Designing a minibinder against the bacterial flagellar protein FlgN

Our target was FlgN: MSPEAHEFVRELGCLKIHIQRLEQKLRRNELSGIESEAAEVESTLVKLLRSQRMLPRIEQQQMRRRFVNIRQDALRTLEISRRILDESVKATVELIENIEASCNYDGRRGGHSVIIDRKA

We began with this minibinder: MKEEINKREAILLRLMAAWIAFQIGSEDVYEYLRGKVDKAVASGDPEELIELFEEFAKIAEEYEKRMEEEA

Folding the sequences together gives this model.
């Protein structure tokens, strides 16, 4: 096995660990630290992407079998992340719509003074 | 508040972009998808984040189907 393939296998192991940590934080709703773990997964994925280009096709096929095991963990984490993202975006849209409804005064000052004249 | 939410959405979308690119095996795909995330974040418009989330989810789902059919 080439030195590139050894490094690829090592990085796959790191990816699995990072994905498992991210999944645990998402499941426990431990939102602090999610940014750090996601950055580690992203960084590791980019490293794997770059090193994958250096592998002979035979070794790439062998790595696909190892990748299948990690794929299930990654898909589960992406599904959880998708749900969290969807809920966060919906909440943000609802908040913006409520603010706009509250600021929609007819004929008061053309809109500018209402925004500036917020009573803090 | 809006910036805090956009940060988390942006990070998760970056993760989705990296995952999709790794599955396909293309750095060009990563740079393309990551650029879309950066643009959406810079806009400050949550609707752009919604559109991008749906686009990335569709891409990931279609690729997963293709892999299952090949297995």
């Amino acid at each position: 096995m080439s030195p590139e393939a050894h490094e690829f296998v090592r990085e796959l192991g790191c990816l699995k660990i990072h994905i498992q940590r991210l999944e645990q934080k998402l499941r426990r709703n431990e939102l602090s630290g999610i940014e750090s773990e996601a950055a580690e997964v992203e960084s590791t994925l980019v490293k794997l992407l770059r090193s994958q280009r250096m592998l002979p096709r035979i070794e790439q096929q062998q790595m696909r079998r190892r990748f299948v095991n990690i794929r299930q963990d990654a898909l589960r984490t992406l599904e959880i992340s998708r749900r969290i993202l969807d809920e966060s975006v919906k909440a943000t849209v609802e908040l913006i719509e409520n603010i706009e409804a509250s600021c929609n005064y007819d004929g008061r000052r053309g809109g500018h003074s209402v925004i500036i004249d917020r009573k803090a | 508040m809006k910036e805090e939410i956009n940060k988390r959405e942006a990070i998760l979308l970056r993760l989705m972009a990296a995952w999709i690119a790794f599955q396909i095996g293309s750095e060009d795909v990563y740079e393309y998808l990551r650029g879309k995330v950066d643009k959406a974040v810079a806009s400050g418009d949550p609707e752009e984040l919604i559109e991008l989330f749906e686009e990335f989810a569709k891409i990931a789902e279609e690729y997963e189907k293709r892999m299952e059919e090949e297995a």

Every structure and binding effect described here came from computational prediction rather than measurement.

The first mutant, E64Q, ranked about level with the starting design. E64, in the binder's third helix, had rested against target L75, whereas glutamine found no lasting partner. That contact apparently mattered little. The starting design remained the template, meaning the best design so far, on which the next mutant was built.

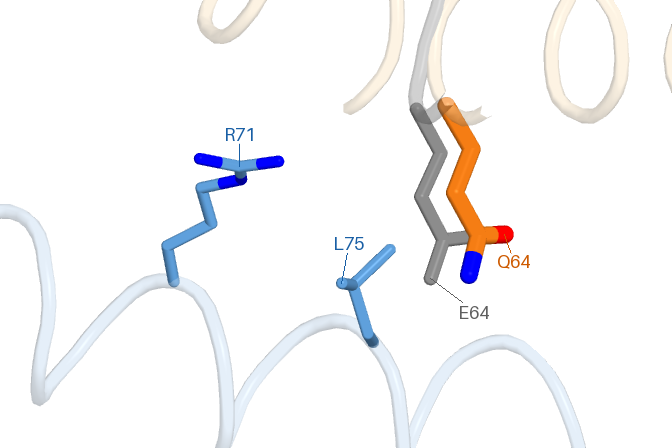
Binder mutation E64Q near target R71 and L75, with the old side chain gray, the new one orange and target residues blue. Throughout, dashed lines are the polar contacts of just the one model drawn; the text goes by what most predictions agree on, which may be fewer bonds.

R34H, in the second helix, was predicted to be harmless. Arginine had formed a salt bridge with target E42, which the shorter histidine only grazed, and binder R14 lost its own bridge to E42. The contacts did not explain why these losses were tolerated. The template kept R34.

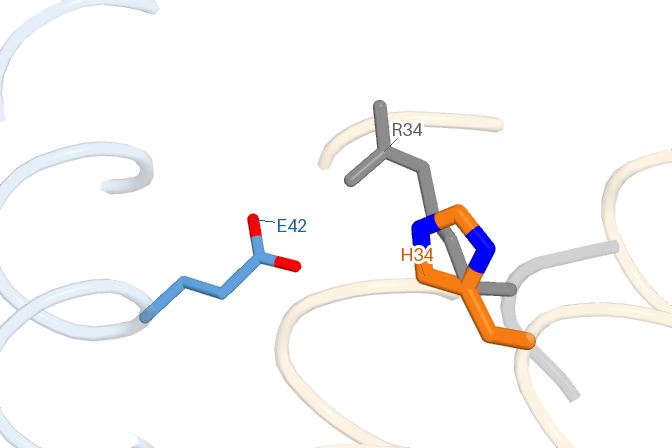
Binder mutation R34H beside target E42.

E9Q+A18Y, both in the first helix, ranked lower. In the template, binder E9 lay against target L85 and V89, and binder A18 against target E42 and L45. The mutant could not be placed reliably on FlgN. Tyrosine may have been too bulky for alanine's space, but neither mutation was tried alone.

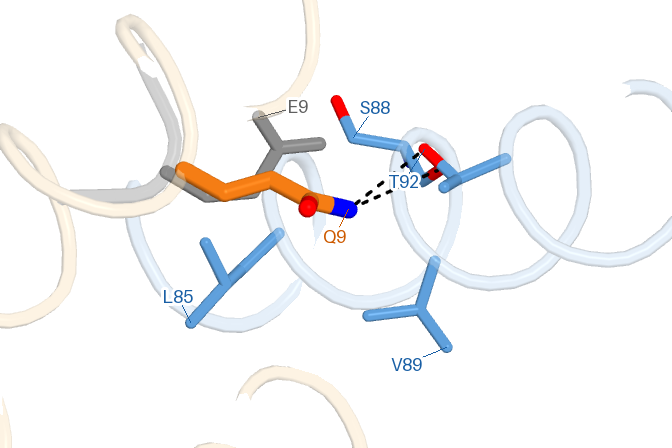
Binder mutation E9Q with target L85, S88, V89 and T92.

L15I+I50L ranked higher and became the template. In the first helix, isoleucine kept leucine's contact with target V41 and added A38, perhaps because branching nearer the backbone suited that small hydrophobic patch. Binder position 50, in the third helix, still met target V89. Farther away, binder F22 gained a backbone hydrogen bond to target Q52. Either mutation could have been responsible.

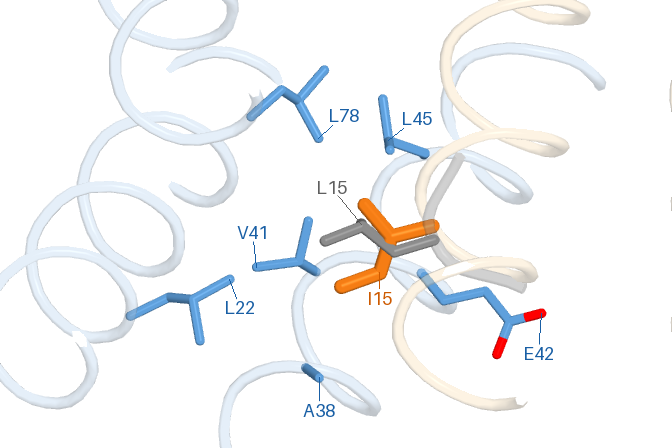
Binder mutation L15I among target L22, A38, V41, E42, L45 and L78.

E4I+I5L+F22H was far less likely to bind, by the model. Binder E4 had made no stable contact, and I5 had only brushed target S88 and T92. Binder F22, however, had nestled among target F8, L45, L48, L49, Q52 and F67. A polar histidine in that largely oily pocket was the likeliest culprit, although the mutant gave no dependable complex to inspect.

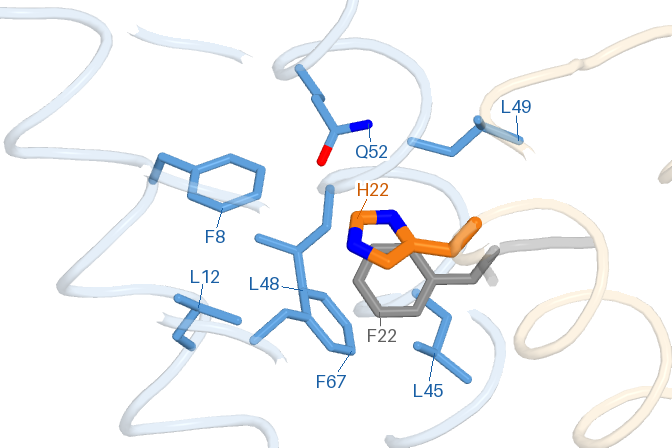
Binder mutation F22H among target F8, L12, L45, L48, L49, Q52 and F67.

R14F+Y30K was predicted to be harmful. Both original residues had engaged target E42, R14 through a salt bridge and Y30 through a hydrogen bond. The new lysine bridged to E42 and preserved the contact with target V46, but the phenylalanine found no partner. Binder R8, I11 and Q23 also came away from target L31, A38 and F67, respectively, suggesting a wider loosening that the new bridge could not offset.

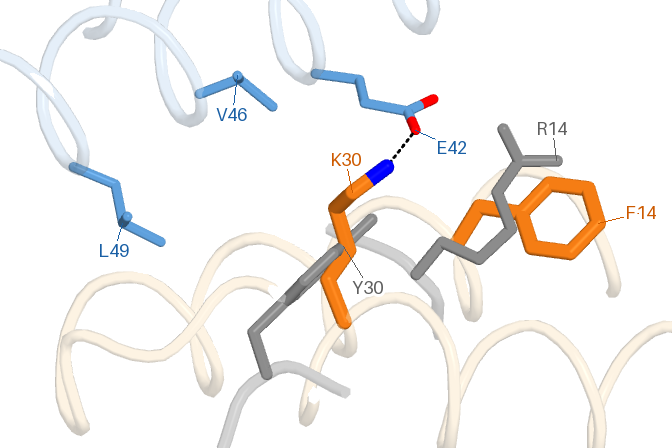
Binder mutations R14F+Y30K with target E42, V46 and L49.

Next came G25L+L50Q, which ranked lower. In the loop after the binder's first helix, leucine settled against target Q52, which glycine had only skimmed, but binder F22 lost its backbone hydrogen bond there. Glutamine at position 50 gave up target V89 and scarcely reached D86. The cost could have come from a disturbed loop, lost hydrophobic packing, or both.

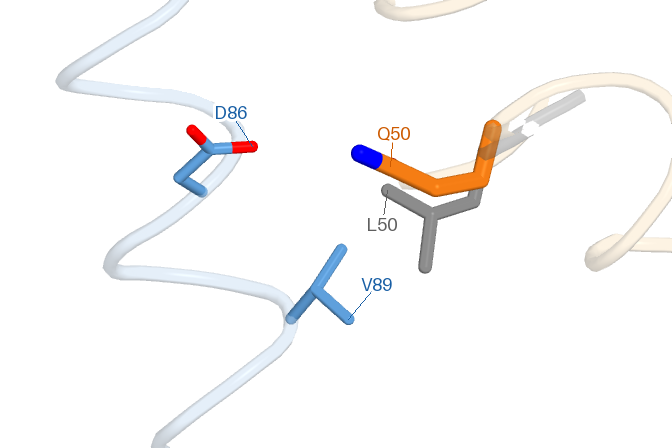
Binder mutation L50Q near target D86 and V89.

By the model, E9D+I11S was more likely to bind, and both mutations were carried forward. Aspartate did what glutamate had done in the template, touching target L85 and hydrogen bonding to S88. Serine reduced isoleucine's packing against target E35 and A38 to a light touch. A smaller residue may have sat more comfortably beside acidic E35, but the contacts offered no clear explanation.

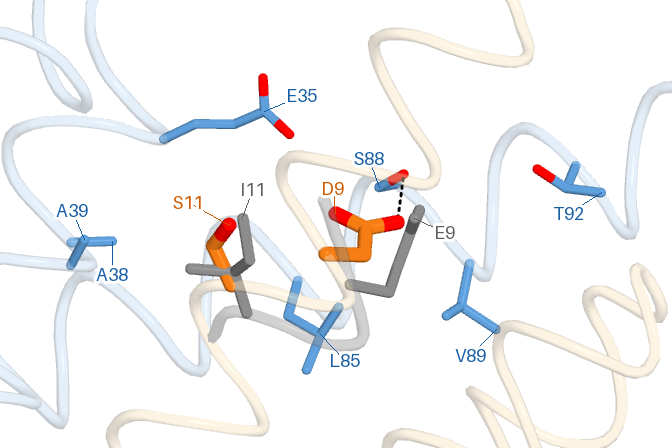
Binder mutations E9D+I11S with target E35, A38, A39, L85, S88, V89 and T92.

S11A+W19V+G25N ranked higher and took over as the template. Alanine rested against target E35. Valine, in the first helix, kept tryptophan's contacts with target L45, F67 and R71 but gave up A74, L75 and L78. Binder M16 now reached A74 and L75, possibly using room the large ring had vacated. In the loop, asparagine hydrogen bonded to target Q52 and Q60, while binder D9 gained a hydrogen bond to target S81. Some packing was lost, including that of binder F22 on target L45, and no single mutation could claim the net gain.

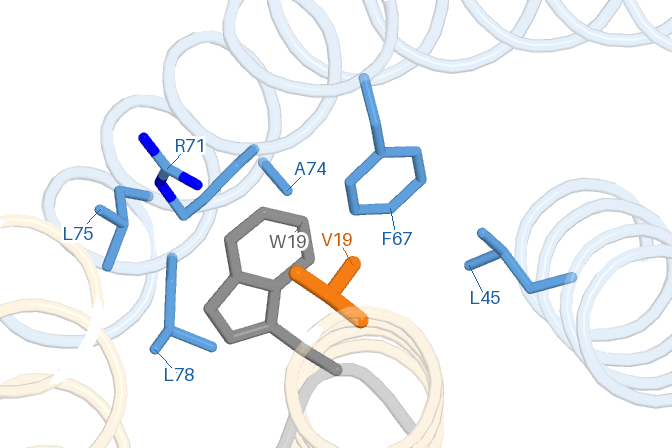
Binder mutation W19V among target L45, F67, R71, A74, L75 and L78.

The single mutation L50D ranked far lower. Leucine had by now been lying against target L85 and D86, and aspartate held on to neither. Binder D9 also lost its bond to target S81. Aspartate probably did double damage, removing a hydrophobic surface and bringing a negative charge toward acidic D86.

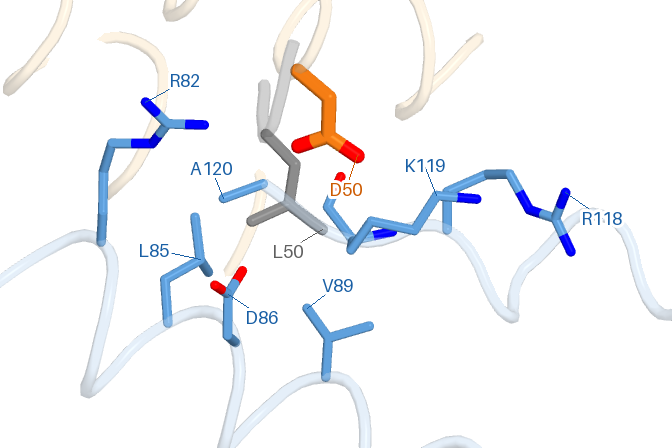
Binder mutation L50D with target R82, L85, D86, V89, R118, K119 and A120.

N25E+E27A was predicted to be very harmful. Glutamate in the loop traded hydrogen bonds with target Q52 and Q60 for salt bridges with R64 and R71. Alanine, in the second helix, still touched target L49 but lost the bridge to R50, and binder F22 lost its backbone bond to target Q52. New salt bridges, it seemed, were no substitute for the existing polar network.

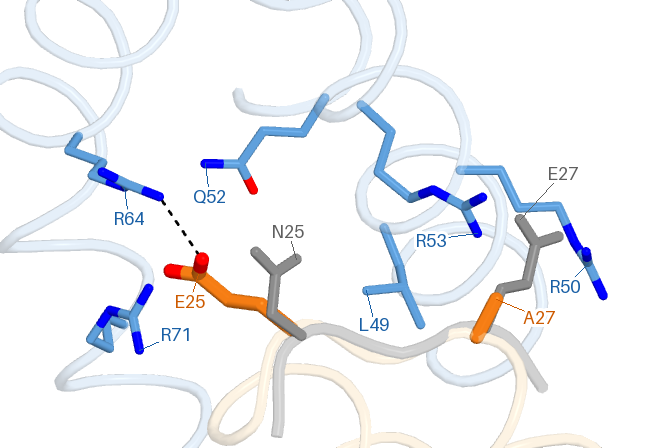
Binder mutations N25E+E27A with target L49, R50, Q52, R53, R64 and R71, the old binder overlaid on the new pose.

L12I left the ranking essentially unchanged and was not adopted. This first-helix side chain switched from target L26 to T77, L78 and S81, apparently exchanging one packing surface for another of similar worth.

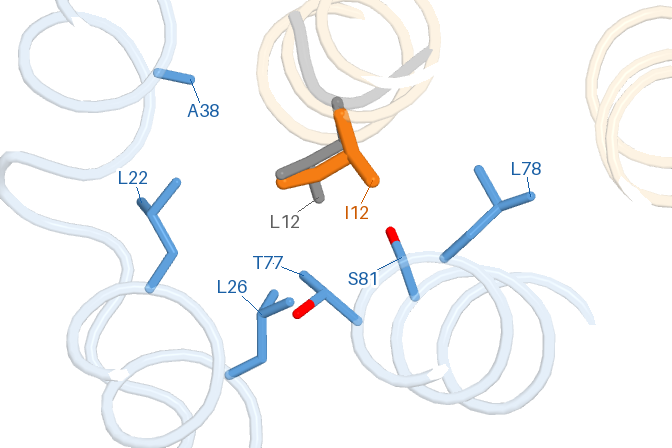
Binder mutation L12I among target L22, L26, A38, T77, L78 and S81.

Q23D was predicted to be helpful and entered the template. Near the end of the first helix, glutamine had leaned on target F67 and R71. Aspartate kept both contacts and added a salt bridge to R71, although binder F22 slipped off target R64. Since this mutation came alone, the credit was its own, and the complementary charge was the likely reason.

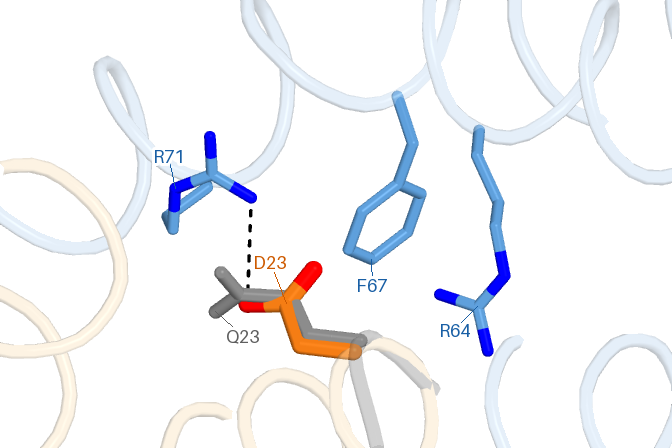
Binder mutation Q23D beside target R64, F67 and R71.

V19Q+E27Y+Y63V ranked below that template. Where valine had packed against target L45, F67 and R71, polar glutamine made only glancing contacts. Tyrosine at position 27 replaced the salt bridge to target R50 with a hydrogen bond, and shortening Y63, in the binder's third helix, removed its contact with target R71. Binder M16 also left target A74 and L75. Any of these losses could have contributed.

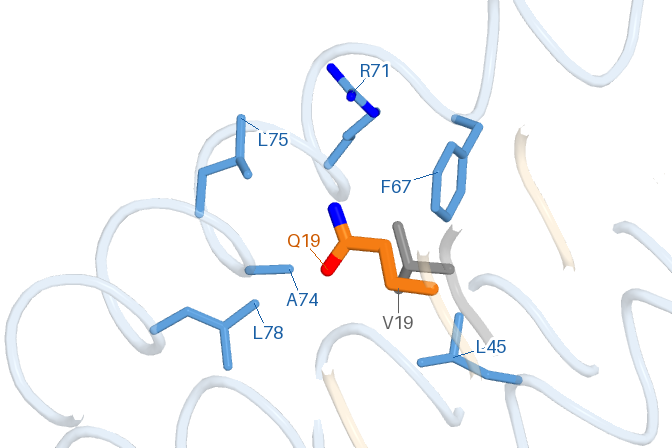
Binder mutation V19Q among target L45, F67, R71, A74, L75 and L78.

With I5A+A11S+L12I, the model rated binding more likely, and this mutant became the template. Binder position 5 gave up a faint contact with target L85, and serine met target E35 as alanine had. Isoleucine again moved from target L26 to T77, L78 and S81. Because L12I alone had been neutral, the gain presumably involved the other mutations or the combination, though the contacts did not show how.

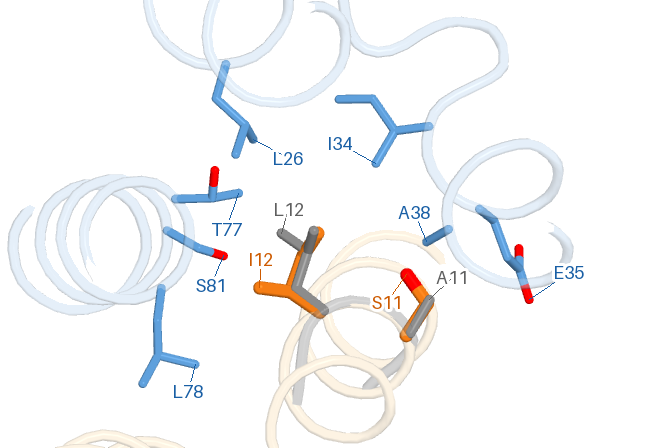
Binder mutations A11S+L12I with target L26, I34, E35, A38, T77, L78 and S81.

V19Q+N25K+F53A ranked far lower. Of valine's partners, glutamine retained only target L45. Binder N25 had by then been hydrogen bonding to target R53, and lysine instead put a positive charge close to target R64. In the third helix, F53 had covered target L78, S81, R82 and L85, while alanine hardly reached L85. Repulsion and lost packing probably added up, in proportions we could not separate.

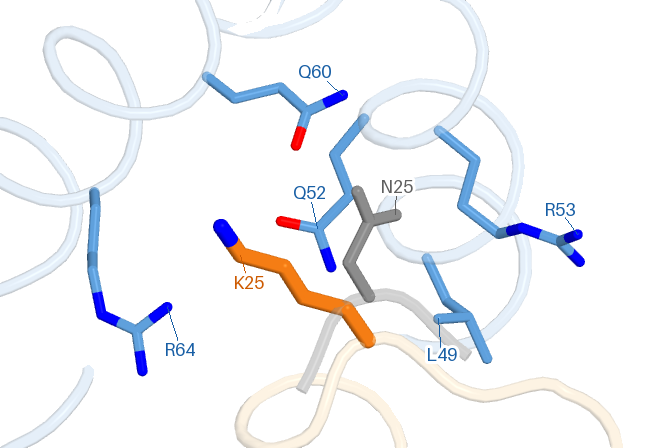
Binder mutation N25K near target L49, Q52, R53, Q60 and R64.

R8T+G35S+E47K was predicted to be harmless, and the template stayed as it was. Threonine kept arginine's contact with target I34 but lost L31. Binder position 35 had no consistent partner before or after, and position 47 lost only a slight touch on target V89. These positions appeared to be peripheral.

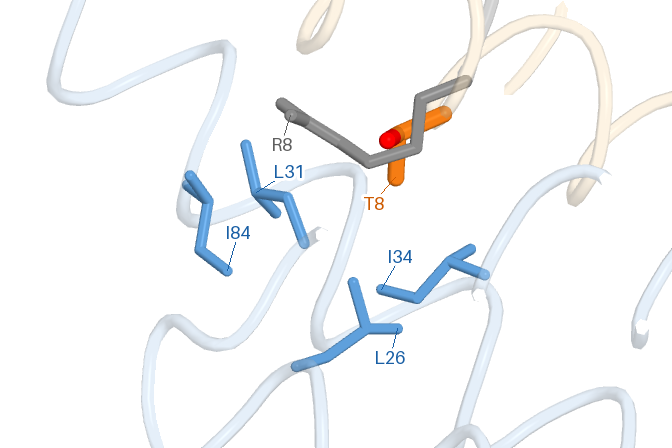
Binder mutation R8T near target L26, L31, I34 and I84.

The best design overall therefore carried I5A+E9D+I11S+L12I+L15I+W19V+Q23D+G25N+I50L. It ranked far higher than the starting design, and its interface was predicted with confidence.

Its sequence was: MKEEANKRDASILRIMAAVIAFDINSEDVYEYLRGKVDKAVASGDPEELLELFEEFAKIAEEYEKRMEEEA

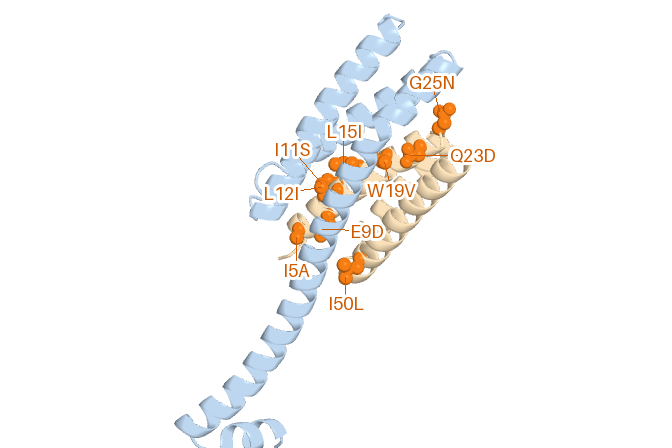
The final complex, with FlgN pale blue, the binder pale orange and side chains that differ from the start as orange spheres.

So what did FlgN want from a binder? The predictions favored a hydrophobic face on the first helix, with branched I12, I15 and V19, flexible M16, small A18, and aromatic F22 in the pocket lined by target F8, L48, L49 and F67. On the third helix, they favored L50 and F53 covering the target from L78 to D86. Around this core, they favored acidic residues at binder positions 23 and 27, facing target R71 and R50, and a neutral hydrogen-bonding asparagine at 25, beside target Q52 and R53. The best design also had short side chains at 5, 9 and 11, and kept R14, Y30 and R34 around target E42, though binder R34 appeared replaceable.

The predictions argued against polar residues at binder position 50, especially aspartate. They also disfavored mutants with a polar residue at 19 or 22, a bulky one at 18, either charge at 25, no acid at 27, or no ring at 53, although those warnings all came from mutations made in combination.